User: The target is the HTH bat-type domain-containing protein from a Thorarchaeota archaeon.

Target sequence: MIVQSTIAISSTEYYSCELTKRIPVKVSILTINGDTGFGILESDHGEDVLIQYVEELSQSSSIVSVRVSHRSKEVYWTRVVHRLNEESIYERILSNGCMSKLPILIENGIQYHVVLAPSQNALRNLIHVLRDRYDTVKIYRRFPLPQYPFYSNLTKKQKEAFELAYFSGYYEIPRKVTISDLAREIGIKRVAMQERLRRVEKQVMNIFALDVLRLREKEGE

Starting minibinder: DDDDDDYEEYFDEDAAYFKFVMGAIEIEINFEKKFEKADEKYERYFEEGDDDDEETEEDEEEFWREMQRNIQSHNEQLFKLMEEAE

Predicted starting complex, target first:
């Protein structure tokens, strides 16, 4: 039976762990190919913190280069090229028959990996391999990460409506179909289809606002 | 306005994030659909009293491989988008 777990890993040999212990930056690695990863650096402690993180990361012997493709006072988009001396945590997950759901989160000296395993035995073997190599390996069922972008919070009818709209080209420019076309395909009224899509769109935009732009209600206001 | 030139000089992070979110949603949809089908096959296994363990294992392997392809494809598509934006 396929299993999912969040694995929290820290090691004194992992430079991003050392940096994020001292520098209050949250790192999200969105995509990885070979030695190159694209990600986001975030901090609410000012842009000087982001600048410091990039500067110190680029001085690491394990890093070939760090490039910032977009910057604001709270968010940097980065490209990091690593010097591959040994398998990364991500590569060890893959080479041990498991999968990692991106993004990878690095914060406060800890890397968080959402791992899919084909069985509990595969997961146990992976954990053994990781604990043999890294200082701290903890397993969580559903904590501490912000949830992955949240299709799971949608109703079945909302998911069905979105799937049809997306694959029919409703969200292309120009649109390939109308709401009336989609409603007819499912056998519901146009207004019902429109309401389902509006709710999906609201949920997706909330994920974008909260998880990417960090638009939060101020507490204590 | 001068801000239009800035848009053309930088990669489109909105498009990159939208691709990431849509791909993640697609992966979750396929994952949930497969579990629904697996539940249906599990019920037939008990009702028919057949040697379905081998077929169930093959269906789970097919689902696992499909999940791997979807995650890998999403990662590759996003990586290419980010790479082209630079």
């Amino acid at each position: 039976m396929i299993v999912q777990s969040t694995i929290a890993i820290s090691s004194t040999e992992y430079y991003s762990c050392e940096l994020t212990k001292r520098i209050p930056v949250k790192v999200s690695i969105l995509t990885i190919n070979g030695d190159t990863g694209f990600g986001i650096l975030e901090s609410d402690h000012g842009e000087d913190v982001l600048i410091q993180y990039v500067e110190e990361l680029s001085q690491s012997s394990s890093i070939v280069s760090v490039r910032v493709s977009h910057r604001s006072k709270e968010v940097y988009w980065t490209r990091v090229v690593h010097r591959l001396n040994e398998e990364s945590i991500y590569e060890r997950i893959l080479s041990n028959g498991c999968m990692s759901k991106l993004p990878i989160l690095i914060e406060n000296g800890i890397q968080y990996h959402v791992v899919l395993a084909p069985s509990q035995n595969a997961l146990r073997n992976l954990i053994h391999v990781l604990r043999d190599r890294y200082d701290t390996v903890k397993i969580y069922r559903r904590f501490p990460l912000p949830q992955y972008p949240f299709y799971s919070n949608l109703t079945k009818k909302q998911k069905e409506a979105f799937e049809l709209a997306y694959f029919s080209g409703y969200y292309e420019i120009p649109r390939k179909v109308t709401i009336s076309d989609l409603a007819r395909e499912i056998g519901i009224k146009r207004v019902a289809m429109q309401e389902r899509l509006r709710r999906v769109e609201k949920q997706v935009m909330n994920i974008f606002a909260l998880d990417v732009l960090r638009l939060r209600e101020k507490e204590g206001e | 306005d001068d801000d239009d030139d800035d848009y053309e000089e930088y990669f489109d992070e909105d498009a990159a994030y939208f691709k990431f979110v849509m791909g993640a949603i697609e992966i979750e949809i396929n994952f949930e659909k497969k579990f629904e089908k697996a539940d249906e096959k599990y019920e037939r296994y008990f009702e028919e009293g057949d040697d379905d363990d081998e077929e169930t294992e093959e269906d789970e392997e097919e689902f696992w491989r499909e999940m791997q392809r979807n995650i890998q494809s999403h990662n590759e598509q996003l990586f290419k988008l980010m790479e082209e934006a630079e």

Model: All structures and effects on binding here are computed, not measured.

User: Does F63H/M82F leave binding intact?

Model: Yes, and it is predicted to improve it, so this design becomes the running best. Binder Phe82 keeps methionine's contacts with target Phe38 and Trp77 and adds Leu30 and Thr31. His63 touches target Ile2, as phenylalanine does. The ring at 82 may fill its largely hydrophobic patch better, though neither swap is tested alone.

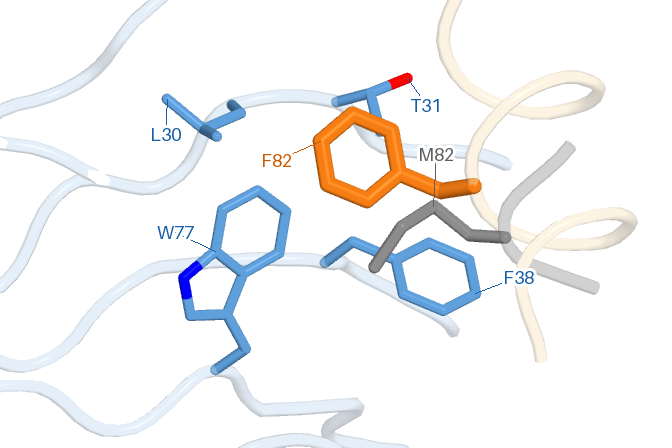
M82F beside target Leu30, Thr31, Phe38 and Trp77, with the old side chain gray, the new one orange and target residues blue. The close-ups each come from a single predicted structure, whose polar contacts are dashed; some don't hold up in repeat predictions, and the text doesn't count them.

User: Suppose I25M/L78A were introduced. What would happen to binding?

Model: It would probably weaken, so the running best stays. Binder Ile25 rests against target Phe162, whereas Met25 finds no lasting partner. Leu78 meets target Thr31 and Tyr148, but Ala78 only grazes Thr31. The binder also sits differently, perhaps because both helices lose hydrophobic support.

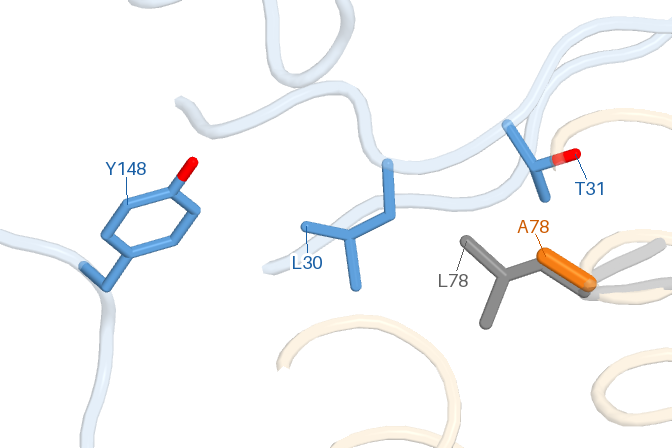
L78A with target Leu30, Thr31 and Tyr148.

User: Gain, loss or no change from K33R/M67K/E86Q?

Model: A predicted gain, and these swaps carry forward. Binder Arg33 keeps lysine's contact with target Phe167 and adds a salt bridge to Glu163. Lys67 still touches target Ile2, and Gln86 stays against target Phe38 and Arg79 but gives up the salt bridge to the latter. The charge pair at 33 may help, but its share cannot be separated.

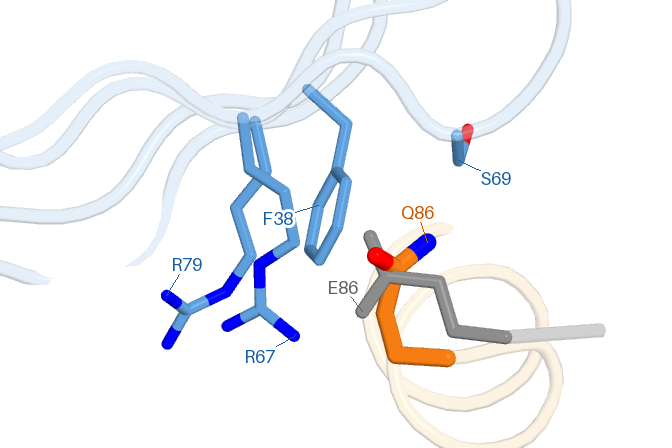
E86Q with target Phe38, Arg67, Ser69 and Arg79.

User: Does E32Y/W64I/F79I leave binding intact?

Model: No, predicted binding is severely impaired, and the swaps are dropped. In the running best, Glu32 forms a salt bridge with target Lys159, Trp64 nestles among target Ile2, Cys98, Met99 and Leu116 to Pro118, and Phe79 covers target Thr31 to Asn33, Thr36 and Phe38. The new design cannot be placed reliably, so its contacts are unknown. Losing the charge and both broad rings plausibly removes too much support.

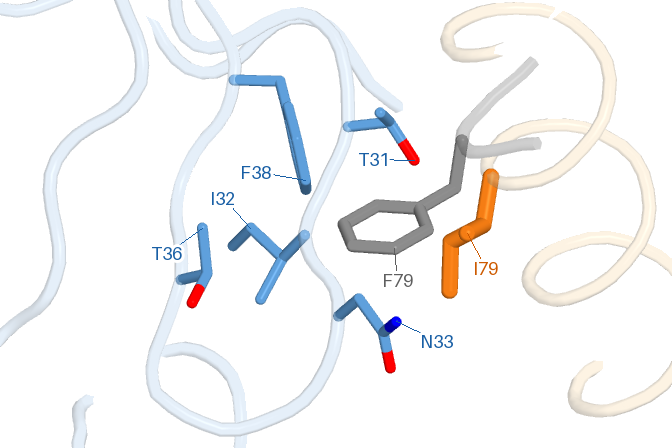
F79I with target Thr31, Ile32, Asn33, Thr36 and Phe38.

User: Suppose the binder carried H74W/F82W. What would happen?

Model: Binding would probably weaken greatly, so neither swap stays. Binder His74 has no steady partner, while Trp74 reaches target Lys101 and hydrogen-bonds to the Leu102 backbone. Trp82 adds target Gly39 and Thr78 to phenylalanine's contacts. Yet the binder shifts, and its Ile29 and Phe35 lose target Phe162 and Lys101, respectively. The added bulk may make local contacts at the expense of the overall fit.

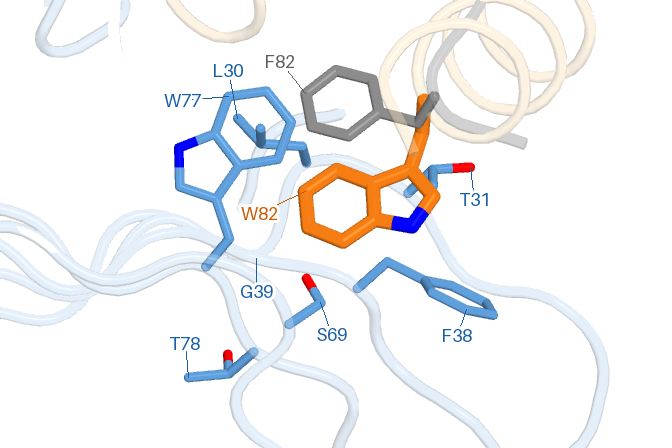
F82W with target Leu30, Thr31, Phe38, Gly39, Trp77 and Thr78.

User: Gain, loss or no change from Y17L/E36D?

Model: Essentially no change is predicted, and the running best stands. Binder Tyr17 touches target His70 and Val212, while Leu17 meets Phe208 instead, perhaps an even trade. Glu36 only brushes target Lys156, so little seems lost when the shorter Asp36 has no partner.

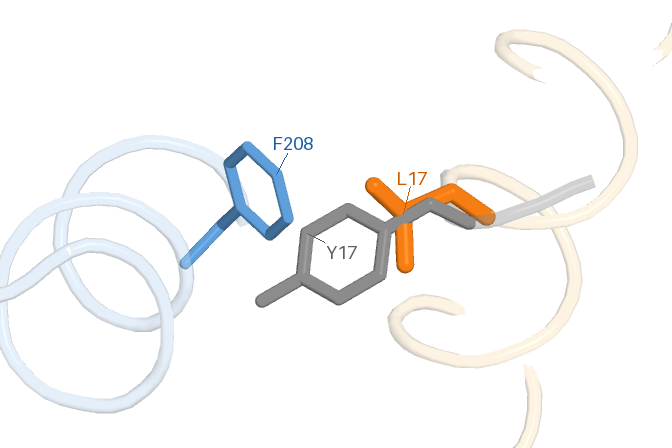
Y17L with target Phe208, the old binder overlaid on the new pose.

User: Does Y17R/E28D/H63G leave binding intact?

Model: No, modelled binding falls sharply, and the design is set aside. The swaps replace binder Tyr17 against target His70 and Val212, Glu28 against target Tyr148 and Tyr151, and His63 against target Ile2. No trustworthy arrangement emerges, so new contacts cannot explain the loss. Glycine may destabilize the second helix, but the other swaps could matter too.

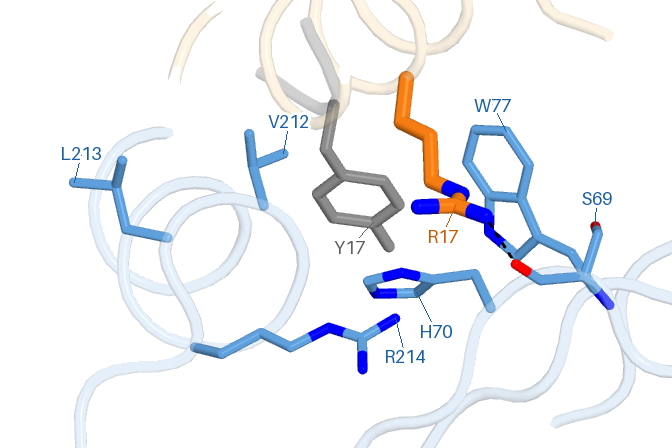
Y17R with target His70, Trp77 and Val212.

User: Suppose I25A/F79Y were introduced. How would binding respond?

Model: It would likely weaken, leaving the running best unchanged. Binder Ala25 loses isoleucine's contact with target Phe150. Tyr79 retains only target Thr31 from phenylalanine's broad footprint, without the backbone hydrogen bond, and the binder shifts. The extra hydroxyl may fit poorly there, although the smaller side chain at 25 could also be responsible.

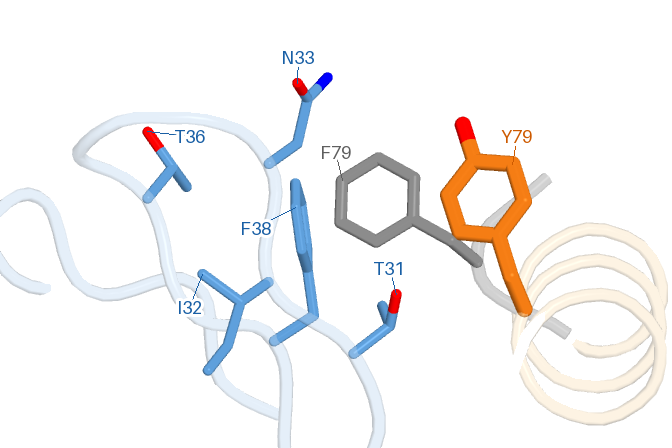
F79Y with target Thr31, Ile32, Asn33, Thr36 and Phe38.

User: Gain, loss or no change from Y17T/H63Y?

Model: No real change in predicted binding, so neither swap is kept. Binder Thr17 holds on to target Val212 and trades His70 for Trp77. Tyr63 touches target Ile2 just as histidine does, suggesting that different rings can serve there.

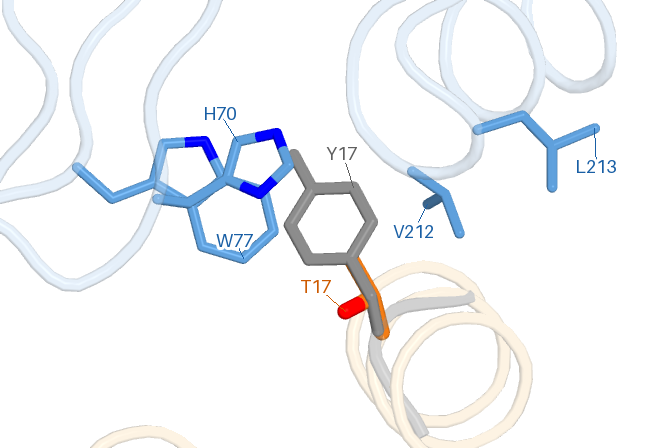
Y17T with target His70, Trp77, Val212 and Leu213.

User: Does W64N/Q68L leave binding intact?

Model: No, a large loss is predicted, and both swaps are discarded. Binder Asn64 hydrogen-bonds to the backbones of target Met1 and Pro118, but loses tryptophan's contacts with Cys98, Met99, Leu116 and Ala117. Leu68 spreads over much of that patch, where Gln68 touches only target Met99. Apparently neither leucine nor the new hydrogen bonds can replace the large ring.

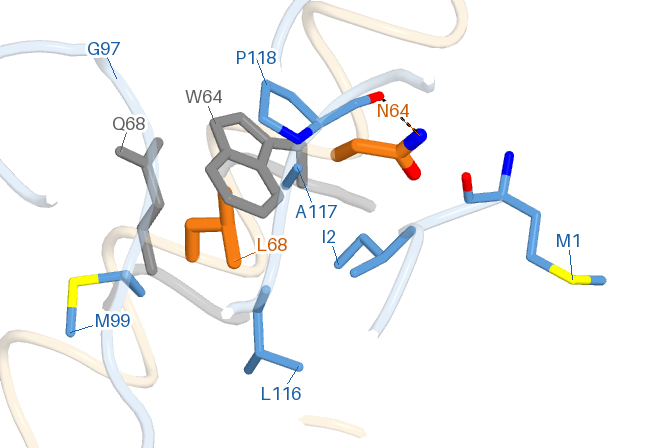
W64N/Q68L with target Met1, Ile2, Met99, Leu116, Ala117 and Pro118.

User: Suppose Y17M/W64H were made. What would happen to binding?

Model: It would probably weaken, so the running best holds. Binder Met17 keeps target Val212 and exchanges His70 for Trp77. His64 retains only target Ile2 and Pro118 from tryptophan's patch. Since Thr17 makes the same exchange in a design that holds level, the smaller, more polar ring at 64 is the likelier cause.

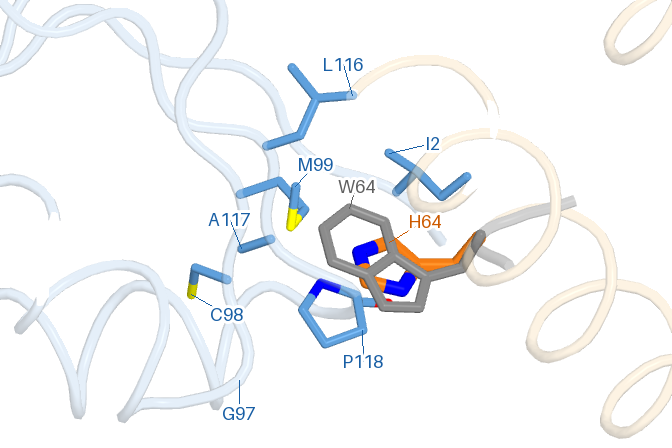
W64H with target Ile2, Cys98, Met99, Leu116, Ala117 and Pro118.

User: Gain, loss or no change from E28M/L78I?

Model: A computed loss, and the swaps are not retained. Binder Met28 keeps target Tyr148 but trades Tyr151 for Phe150. Ile78 keeps target Thr31 and loses Leu30. Isoleucine branches closer to the backbone than leucine and may suit this helical site less well, though either swap could contribute.

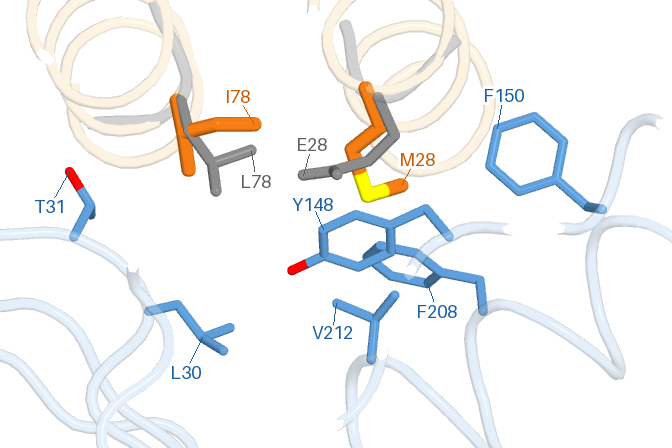
E28M/L78I with target Leu30, Thr31, Tyr148 and Phe150, the old binder overlaid on the new pose.

User: Does F20T/E26A leave binding intact?

Model: Yes, and predicted binding improves, making this the running best. Binder Glu26 only skims target Tyr166, whereas Ala26 sits against Phe162, Tyr166 and Phe167. Thr20 preserves phenylalanine's contact with target Trp77, which binder Tyr17 and Val21 now also reach. A small, uncharged residue at 26 may let the helix settle against the aromatic surface, but the smaller residue at 20 may help too.

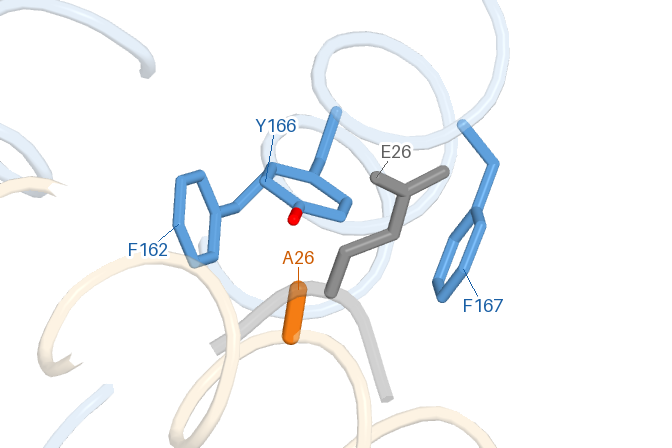
E26A with target Phe162, Tyr166 and Phe167.

User: Suppose M22V/I29Y were introduced. What would happen?

Model: Binding would likely weaken, so neither swap carries forward. Binder Val22 keeps target Phe162 and gains Tyr166, but lacks methionine's reach to Tyr171 and Val204. Tyr29 keeps target Lys159, trading isoleucine's contacts with Tyr151 and Glu163 for Leu154, Phe162 and a hydrogen bond to Ser152. The original shapes may simply fit better.

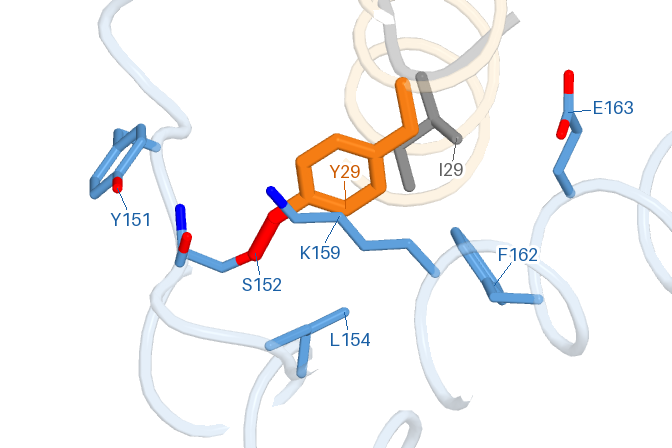
I29Y with target Tyr151, Ser152, Leu154, Lys159, Phe162 and Glu163.

User: Gain, loss or no change from E28N/F82W?

Model: No appreciable change is predicted, and the running best remains. Binder Asn28 touches target Tyr148 as glutamate does, while Trp82 keeps target Leu30, Phe38 and Phe150 but loses Trp77. This hints that H74W, or its pairing with F82W, lies behind the earlier large loss, although the surrounding sequence differs.

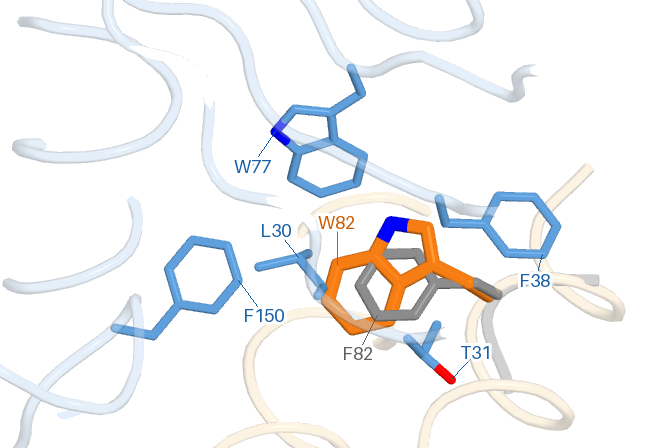
F82W with target Leu30, Thr31, Phe38, Trp77 and Phe150.

User: Which design is best overall?

Model: The one carrying F20T/E26A/K33R/F63H/M67K/M82F/E86Q, which is predicted to bind far better than the start, with a confidently modelled interface.

Final sequence: DDDDDDYEEYFDEDAAYFKTVMGAIAIEINFERKFEKADEKYERYFEEGDDDDEETEEDEEEHWREKQRNIQSHNEQLFKLFEEAQ

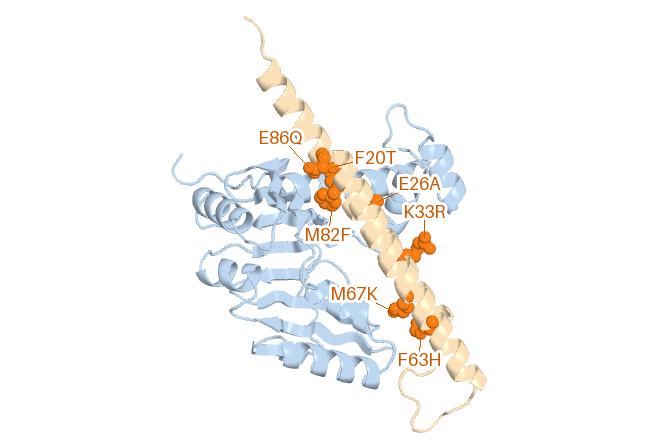
The final complex, with the target pale blue, the binder pale orange and side chains that differ from the start as orange spheres.

User: What does this target want from a binder?

Model: On the binder's second helix, the predictions favor large hydrophobic side chains: Trp64 in the patch around target Ile2, Met99 and Pro118, and Leu78, Phe79 and Phe82 on the strands bearing target Thr31 and Phe38. Binder Asn75 hydrogen-bonds to target Thr31 and Ile32, though no swap tests it.

On the first helix, they favor aliphatic Met22, Ile25 and Ile29 and a small Ala26 along the largely aromatic surface around target Tyr151 and Phe162, with Thr20 beside target Trp77. Binder Glu32 and Arg33 complement the charges of target Lys159 and Glu163. Binder position 17 appears to accept leucine or threonine, and 63 different rings.

They disfavor designs that shrink Trp64, replace Ile25, Leu78 or Phe79, or put tryptophan at 74, as well as the combinations M22V/I29Y and Y17R/E28D/H63G. Because every design changes several residues together, each preference for a single position remains an inference.